# An antibody against an acidic surface of acyl carrier protein

The surface covered by this antibody Fv was a largely acidic patch of helices and connecting loops on acyl carrier protein from Bacillota. Glutamates and aspartates lay among a few hydrophobic and basic side chains.

Target sequence: MEELVIKNLMEQLELSRDEITPDSRFVEDFSMDSLDMVEMLIDLEKQTGIKIPNEEIKDIRTVGELVRYLEAKKG

Starting antibody: VH: QVQLVQSGAEVKKPGASVKVSCKASGYTFTSYNMHWVRQAPGQGLEWMGRINPKNGVTKYAPRLQDRVTMTRDTSTSTVYMELSSLRSEDTAVYYCARLLLISKGYWGQGTTVTVSS VL: DVVMTQSPLSLPVTLGQPASISCKSSQSLLYGDEVIALNWFQQRPGQSPRRLIYWGNLRDSGVPDRFSGSGSGTDFTLKISRVEAEDVGVYYCMQFSTSPPTFGQGTRLEIK

Backbone model:
């Protein structure tokens, strides 16, 4: 799950692997807004089948939090 | 469809500056970083830097960081690369590019900059 | 910086024969078990580069299946199973595991 999230971020943000860590913050470190987040989550949904409800998206602030959320939903 | 269209060729003297533009279309401009890569005649590719078009934050190759400036204009979906204190070894084709996009890599058509006395 | 070393630098090939281009990195490009931060680009004469292979072994859209990428860790190979006239150009590997992204010096493929 972590590998998949990181691959999608690298492609969307055009970043090298070492520029993304579990503590990286989507807003503060990557300057992603809600549209950017939705685009990433749509691509992740296509790959995982997991849709994150809109009301939960704003509680996911870091790469590590997204990975943990997706791993918990995977079961 | 994604397009990256660059400004035309430039001839400059040593010590001058050049500013190359790259107009993007076919995608959400502010969502993706843009890279600049150059190629001297008969030489390979050299990464120059990248810009985040949403906030203008840049990262430059260490060898160029004293002379390169990248900016953007979100109203025209355009990124700019400016190289100052030009030398003859800066003669190259300059490309804007999205290097890592999963579906396709996109490169501008290139801008030839010639630095000669 | 991560140094990318390509060989050969010049590759004359007879039409219809296979070609193989090596790329070696100064440090591992593997993330986890499966993620390889390496792309291959083709630059035909007079054209901009185009991506051929991404993530080590995935073909880009519209790239013929005679192109394949392989390798892991620090050793990578681009193969062309049967060289065609339109394959003439320069081939570059690029790593994006460690910033800044860096390219190999290029392999010029020519028909002999």
């Amino acid at each position: 799950m972590e590998e998949l999230v990181i691959k999608n971020l690298m492609e969307q943000l055009e970043l090298s692997r070492d520029e993304i860590t579990p503590d990286s913050r989507f807003v503060e470190d990557f300057s992603m807004d809600s549209l950017d987040m939705v685009e990433m989550l749509i691509d992740l949904e296509k790959q995982t089948g997991i849709k994150i409800p809109n009301e939960e998206i704003k509680d996911i602030r870091t790469v590590g939090e997204l990975v943990r959320y997706l791993e918990a939903k995977k079961g | 469809q994604v397009q990256l269209v660059q400004s035309g060729a430039e001839v400059k003297k040593p010590g001058a500056s050049v500013k190359v533009s790259c107009k993007a279309s076919g995608y959400t401009f502010t969502s993706y970083n843009m890279h600049w890569v150059r190629q001297a005649p008969g030489q390979g590719l050299e990464w120059m830097g990248r810009i985040n078009p949403k906030n203008g934050v840049t990262k430059y190759a260490p060898r160029l960081q004293d002379r390169v400036t990248m900016t953007r204009d979100t109203s025209t979906s355009t990124v700019y690369m400016e190289l100052s204190s030009l030398r003859s070894e800066d003669t190259a084709v300059y490309y804007c590019a999205r290097l890592l996009l999963i579906s396709k890599g996109y490169w501008g058509q290139g801008t030839t900059v010639t630095v000669s006395s | 910086d991560v140094v990318m070393t390509q060989s050969p630098l010049s590759l004359p090939v007879t039409l219809g024969q296979p070609a193989s281009i090596s790329c070696k990195s100064s440090q591992s490009l593997l993330y986890g078990d499966e993620v390889i931060a390496l792309n291959w680009f083709q630059q035909r004469p007079g054209q901009s580069p185009r991506r051929l292979i991404y993530w080590g072994n995935l073909r880009d859209s519209g790239v013929p299946d005679r192109f394949s990428g392989s390798g892991s860790g620090t050793d990578f190979t681009l193969k062309i199973s049967r060289v065609e006239a339109e394959d003439v150009g320069v081939y570059y590997c690029m790593q994006f595991s460690t910033s800044p992204p860096t390219f190999g010096q290029g392999t010029r493929l020519e028909i002999k």

Residues were numbered sequentially along each chain, without an antibody numbering scheme, and antibody positions are labelled heavy or light. Each candidate was made from the template, the best design up to that point, and compared with it. All structures and outcomes were computed from models of the interface, and none was measured.

## Heavy CDR2 and light CDR3

The first candidate, heavy p.Asn55Tyr, left predicted binding essentially unchanged. The asparagine had hydrogen-bonded to target Ser31, whereas the tyrosine rested against that serine and bonded to target Asp33. A hydrogen bond from heavy Ser31 to target Asp36 also disappeared. The exchanges appeared to cancel, and the starting design remained the template.

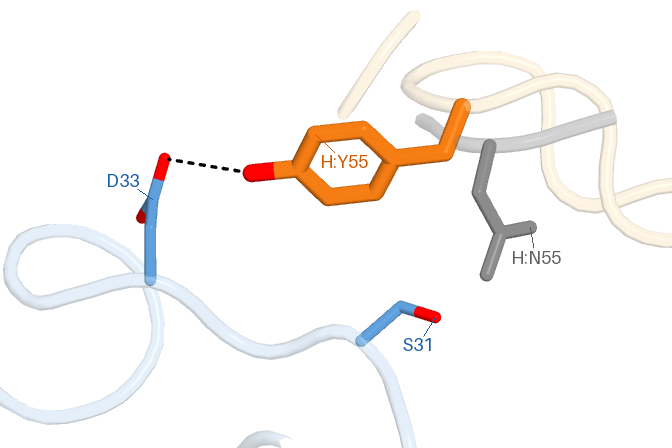
Heavy p.Asn55Tyr beside target Ser31 and Asp33, with the old side chain gray, the new one orange and target residues blue. In every panel, a dashed line is a polar contact in that particular model; the text counts only contacts that most of the models share.

With light p.Ser97Asp, predicted binding was greatly improved. Both residues made backbone-to-backbone hydrogen bonds with target Arg17 and Asp18, but aspartate added a salt bridge to Arg17. That charge pair probably outweighed the loss of light Tyr31's hydrogen bond to the same arginine and its packing against target Glu3. Even a mostly acidic surface could thus accept a well-placed carboxylate. This candidate became the template.

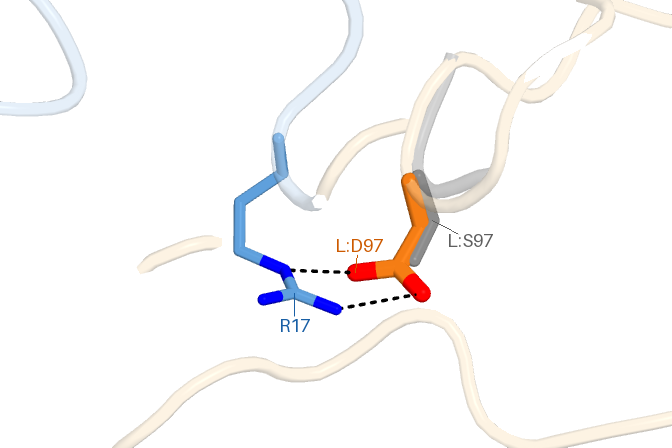
Light p.Ser97Asp beside target Arg17.

The pair heavy p.Arg50Lys + p.Asn52Tyr was predicted to be tolerated, without benefit. Lysine preserved the salt bridge to target Glu19 but gave up arginine's contact with target Leu15. Where asparagine had only grazed the surface, tyrosine lay against target Leu13 and Ser31 and hydrogen-bonded to the backbone of target Phe30. Heavy Asn33, however, lost its own packing against that Leu13. Gains may have offset losses, and neither mutation was kept.

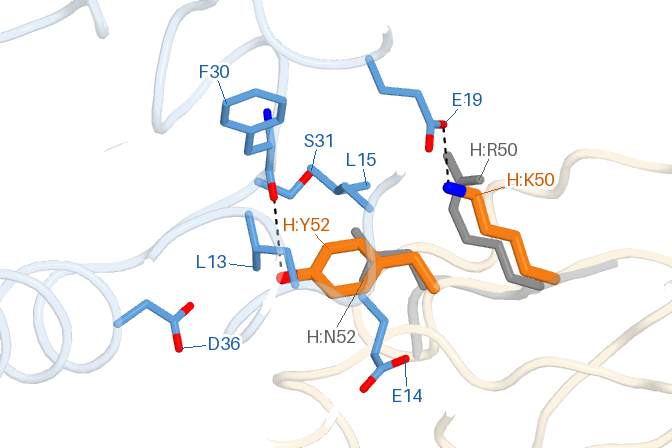
Heavy p.Arg50Lys + p.Asn52Tyr among target Leu13, Leu15, Glu19, Phe30 and Ser31.

Computed binding went down with light p.Phe96Asp. The phenylalanine had covered target Met10 while its backbone bonded to that of target Arg17. The antibody now adopted a different pose, with the aspartate meeting target Ser34 and Leu35. Replacing a ring with a charge probably removed a hydrophobic anchor, and the template kept phenylalanine.

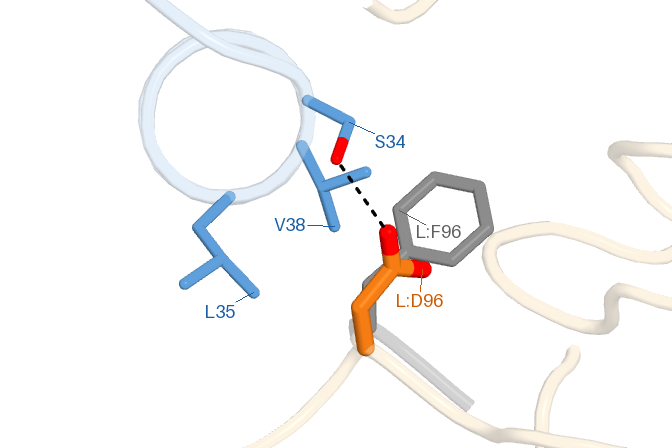
Light p.Phe96Asp with target Ser34, Leu35 and Val38, the old antibody laid onto the new pose.

## The heavy chain around target Glu14, and the neighbouring light CDR3

Heavy p.Arg98Asp, at the base of CDR3, was predicted to be damaging and was set aside. Neither side chain made more than marginal contact with target Glu14, so direct contacts did not explain the result. Elsewhere, heavy Ile102 gained contacts with that glutamate, heavy His35 stopped packing against it, and heavy Ser31 lost its bond to target Asp36. The arginine may have supported the loop's shape or complemented the target's negative charge.

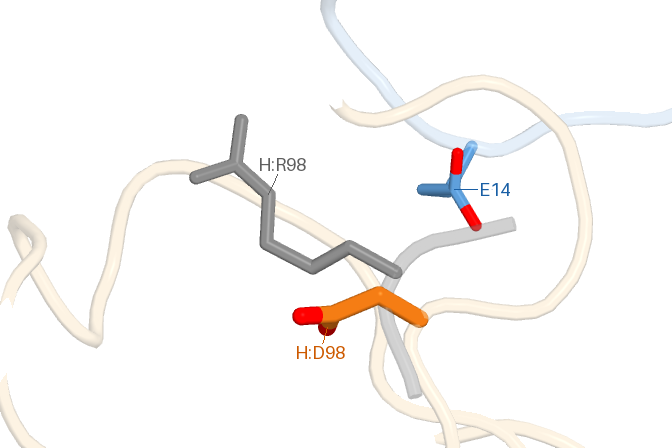
Heavy p.Arg98Asp near target Glu14.

Combining heavy p.Leu101Ile + light p.Ser99Arg reduced predicted binding. The isoleucine touched target Glu11 but lacked leucine's backbone hydrogen bond to target Glu14. The arginine retained serine's contacts and formed a salt bridge with target Glu19, while heavy Lys59 lost its bridge to that residue. A backbone bond was apparently lost and a charge pair merely exchanged, although neither mutation could be blamed alone. Both were dropped.

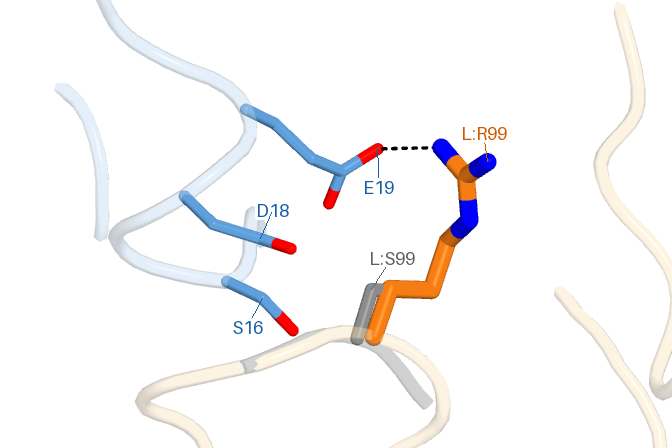
Light p.Ser99Arg with target Ser16, Asp18 and Glu19.

Heavy p.Ile102Leu made no appreciable difference to computed binding. Leucine leaned on target Glu11 as isoleucine had, suggesting that side-chain branching mattered little here. The template stayed as it was.

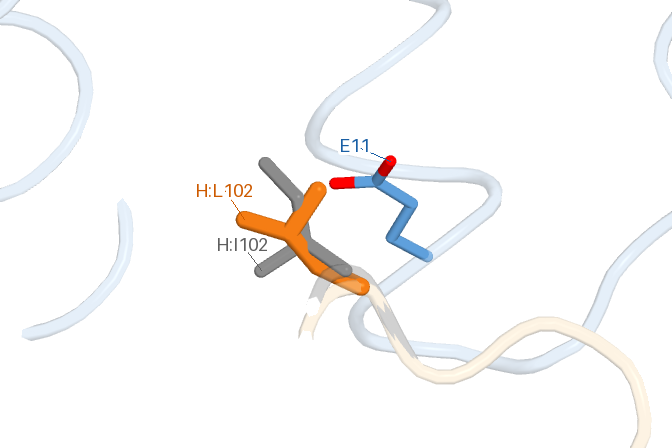
Heavy p.Ile102Leu beside target Glu11.

In CDR1, heavy p.Asn33Ile was predicted to be advantageous. Asparagine had touched target Leu13 and hydrogen-bonded to its backbone, while isoleucine packed against both target Leu13 and Glu14. Heavy Leu101 also reached target Met10, and heavy Ile102 gained packing and a backbone bond with target Glu14. This closer fit seemed to outweigh the lost contacts, which included those of heavy Ser31 with target Asp36, heavy Tyr32 with target Gln12, and heavy His35 with the target Glu14 backbone. The mutation joined the template.

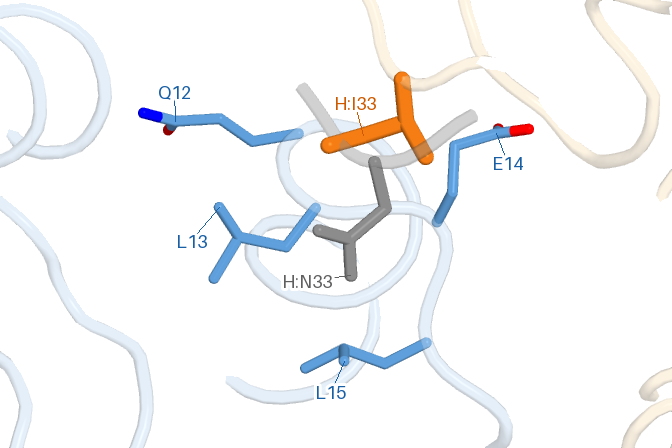
Heavy p.Asn33Ile alongside target Gln12, Leu13, Glu14 and Leu15.

Predicted binding was about the same after heavy p.Leu99Arg. Leucine had scarcely reached target Glu14, whereas arginine lay against it and hydrogen-bonded to the backbone of target Glu11. Nearby packing was redistributed: heavy Leu101 moved from target Met10 to Glu14 and Leu15, while heavy His35 and Leu100 ceased packing against that glutamate. The rearrangement apparently brought no net gain, and the candidate was not adopted.

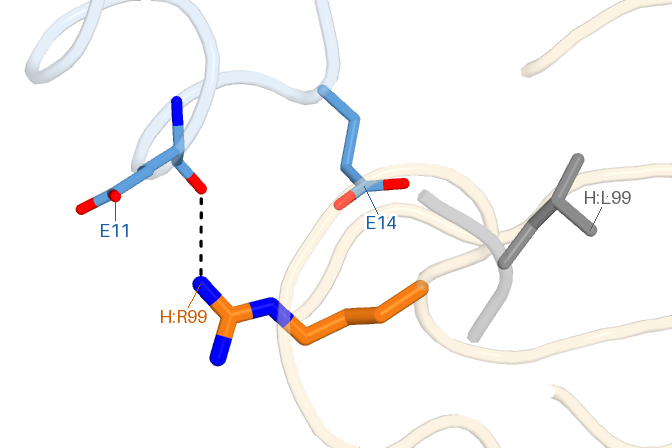
Heavy p.Leu99Arg with target Glu11 and Glu14.

For light p.Ser99Gln, computed binding held level. Glutamine kept serine's contacts with target Asp18 and Glu19 and added hydrogen bonds to target Ser16 and Glu19. As with arginine at this position, heavy Lys59 lost its salt bridge, suggesting that the chains competed for target Glu19. Serine was retained.

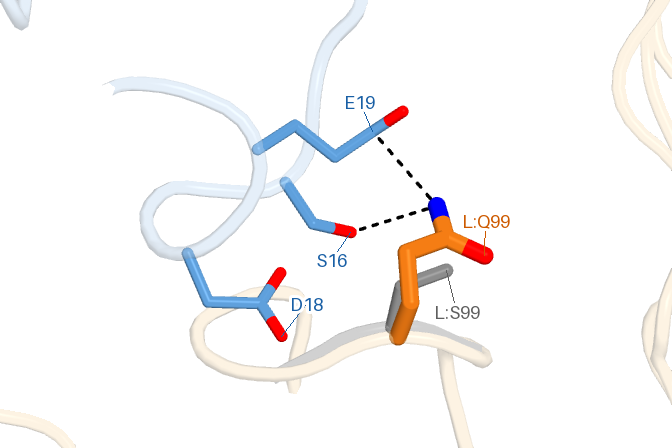
Light p.Ser99Gln among target Ser16, Asp18 and Glu19.

Heavy p.Leu101Phe + light p.Asp97Ala sent computed binding sharply down and was rejected. Phenylalanine kept the backbone bond to target Glu14, but its packing shifted from target Met10 and Glu11 to Glu14 and Leu15. Alanine preserved aspartate's backbone bonds while losing the salt bridge and packing with target Arg17. Given the earlier gain from aspartate, that loss was a likely contributor, though the phenylalanine's share could not be separated.

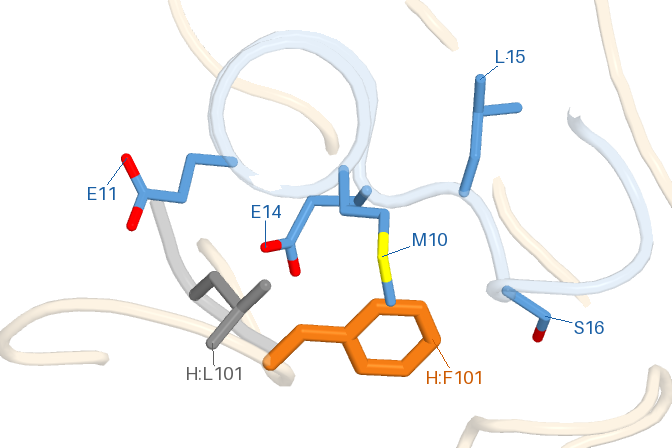
Heavy p.Leu101Phe with target Met10, Glu11, Glu14, Leu15 and Ser16.

## The CDR1 loops and heavy CDR3

Light p.Asp33Met reduced predicted binding. Methionine kept the backbone hydrogen bond to target Glu3 and removed a negative charge close to it, which would ordinarily be expected to help. The local contacts therefore did not explain the decline. Heavy Ile102 lost its backbone bond and packing with target Glu14, so the cost may have arisen there. Aspartate stayed in the template.

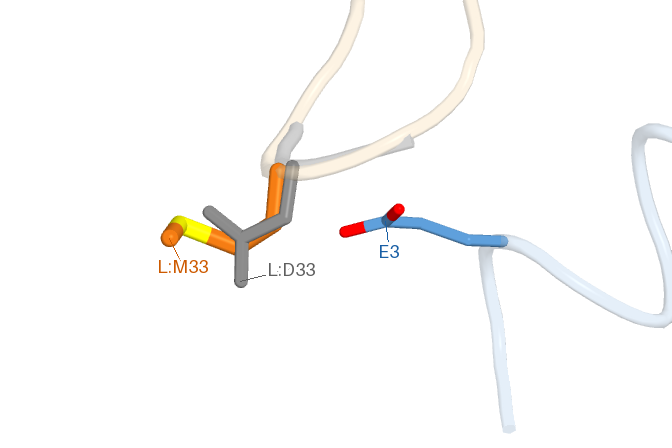
Light p.Asp33Met beside target Glu3.

The candidate carrying heavy p.His35Asn was predicted to be tolerated, with no gain, and was not carried forward. The smaller asparagine lost histidine's packing against target Glu14 but still hydrogen-bonded to it, while contacts elsewhere shifted in both directions. Donating that bond may have mattered more than having a ring.

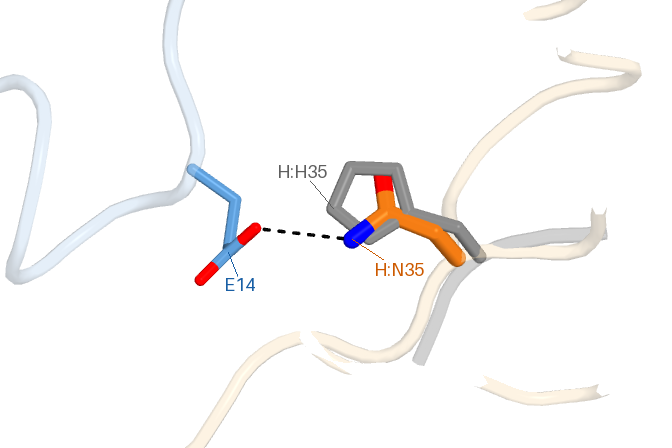
Heavy p.His35Asn beside target Glu14.

Light p.Ala37Leu was predicted to be damaging. Alanine had only brushed target Met10, whereas leucine pressed against both target Met10 and Arg17. Along the same loop, light Tyr31 shifted its packing from target Glu2 to Glu3, and light Glu34 lost its backbone bond to target Glu3. The added bulk probably displaced the loop, and alanine was kept.

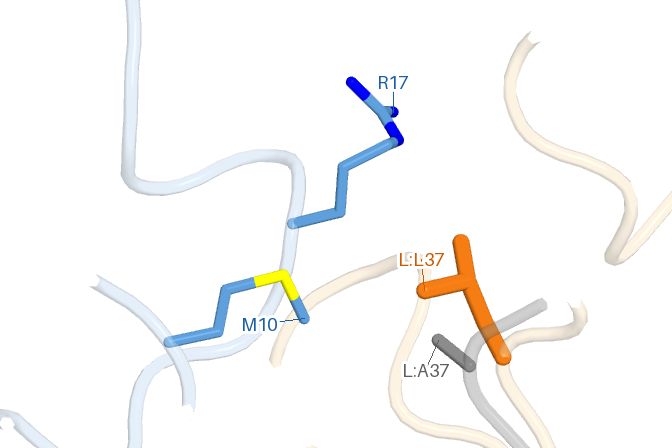
Light p.Ala37Leu with target Met10 and Arg17.

Computed binding went up with heavy p.Leu99Arg + p.Ile102Gly, and both mutations entered the template. Arginine lay against target Glu14, which leucine had hardly touched, and glycine kept isoleucine's backbone bond to it without the side-chain packing. Heavy Arg50 gained a bond to that glutamate's backbone, and heavy Leu101 traded packing against target Glu11 for Glu14 and Leu15, although heavy Leu100 and light Asp97 lost some packing. Because the arginine alone had been neutral on the same template, the gain pointed to glycine, by itself or together with arginine. Its small size and flexibility may have let the loop settle around the glutamate.

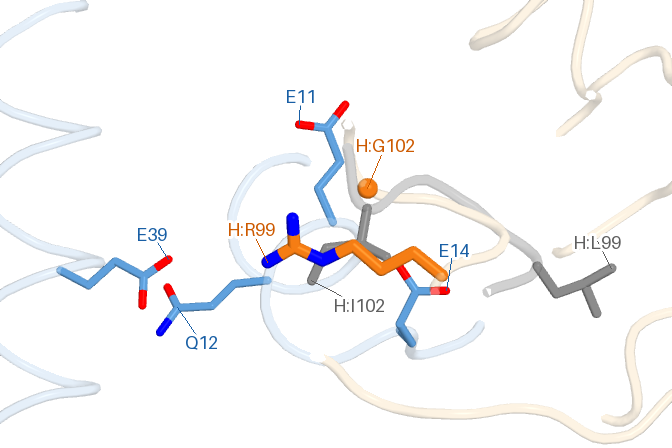
Heavy p.Leu99Arg + p.Ile102Gly with target Glu11, Gln12, Glu14 and Glu39.

## The interface as a whole

The best design carried light p.Ser97Asp and heavy p.Asn33Ile + p.Leu99Arg + p.Ile102Gly. Its predicted binding was greatly improved over the start, and its interface was modelled with confidence.

Final antibody: VH: QVQLVQSGAEVKKPGASVKVSCKASGYTFTSYIMHWVRQAPGQGLEWMGRINPKNGVTKYAPRLQDRVTMTRDTSTSTVYMELSSLRSEDTAVYYCARRLLGSKGYWGQGTTVTVSS VL: DVVMTQSPLSLPVTLGQPASISCKSSQSLLYGDEVIALNWFQQRPGQSPRRLIYWGNLRDSGVPDRFSGSGSGTDFTLKISRVEAEDVGVYYCMQFDTSPPTFGQGTRLEIK

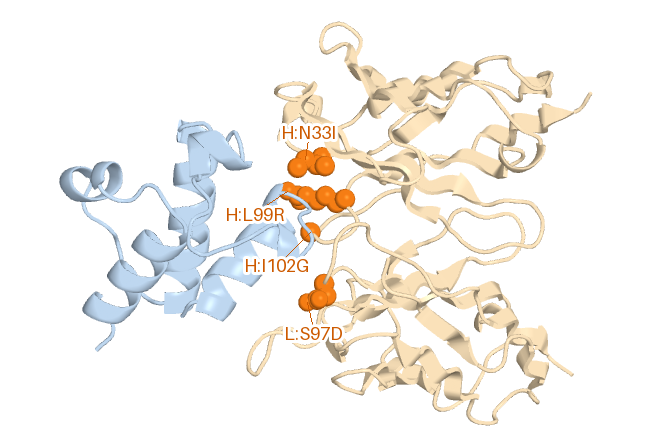
The whole final complex, with the target pale blue, the antibody pale orange and side chains that differ from the start as orange spheres.

The predictions favored a binder that paired target Arg17 with an aspartate at light 97 and surrounded target Glu14 with backbone hydrogen bonds from heavy 100 to 102. Around that glutamate, they favored hydrophobic isoleucine at heavy 33 and glycine at heavy 102 alongside arginine at heavy 99, and accepted either histidine or asparagine as a hydrogen-bond donor at heavy 35. Light Phe96, light Trp55 and heavy Leu101 gave target Met10 a hydrophobic cover, while heavy Arg50 paired with target Glu19 and heavy Lys54 with target Asp33 and Asp36.

The predictions disfavored aspartate at light 96 or heavy 98, a bulky leucine at light 37 and methionine at light 33. Both candidates that replaced heavy Leu101 also fared worse, though each carried another mutation. Larger side chains at heavy 52, heavy 55 and light 99 brought no predicted advantage in the candidates tried, probably because their new contacts came at the expense of existing ones.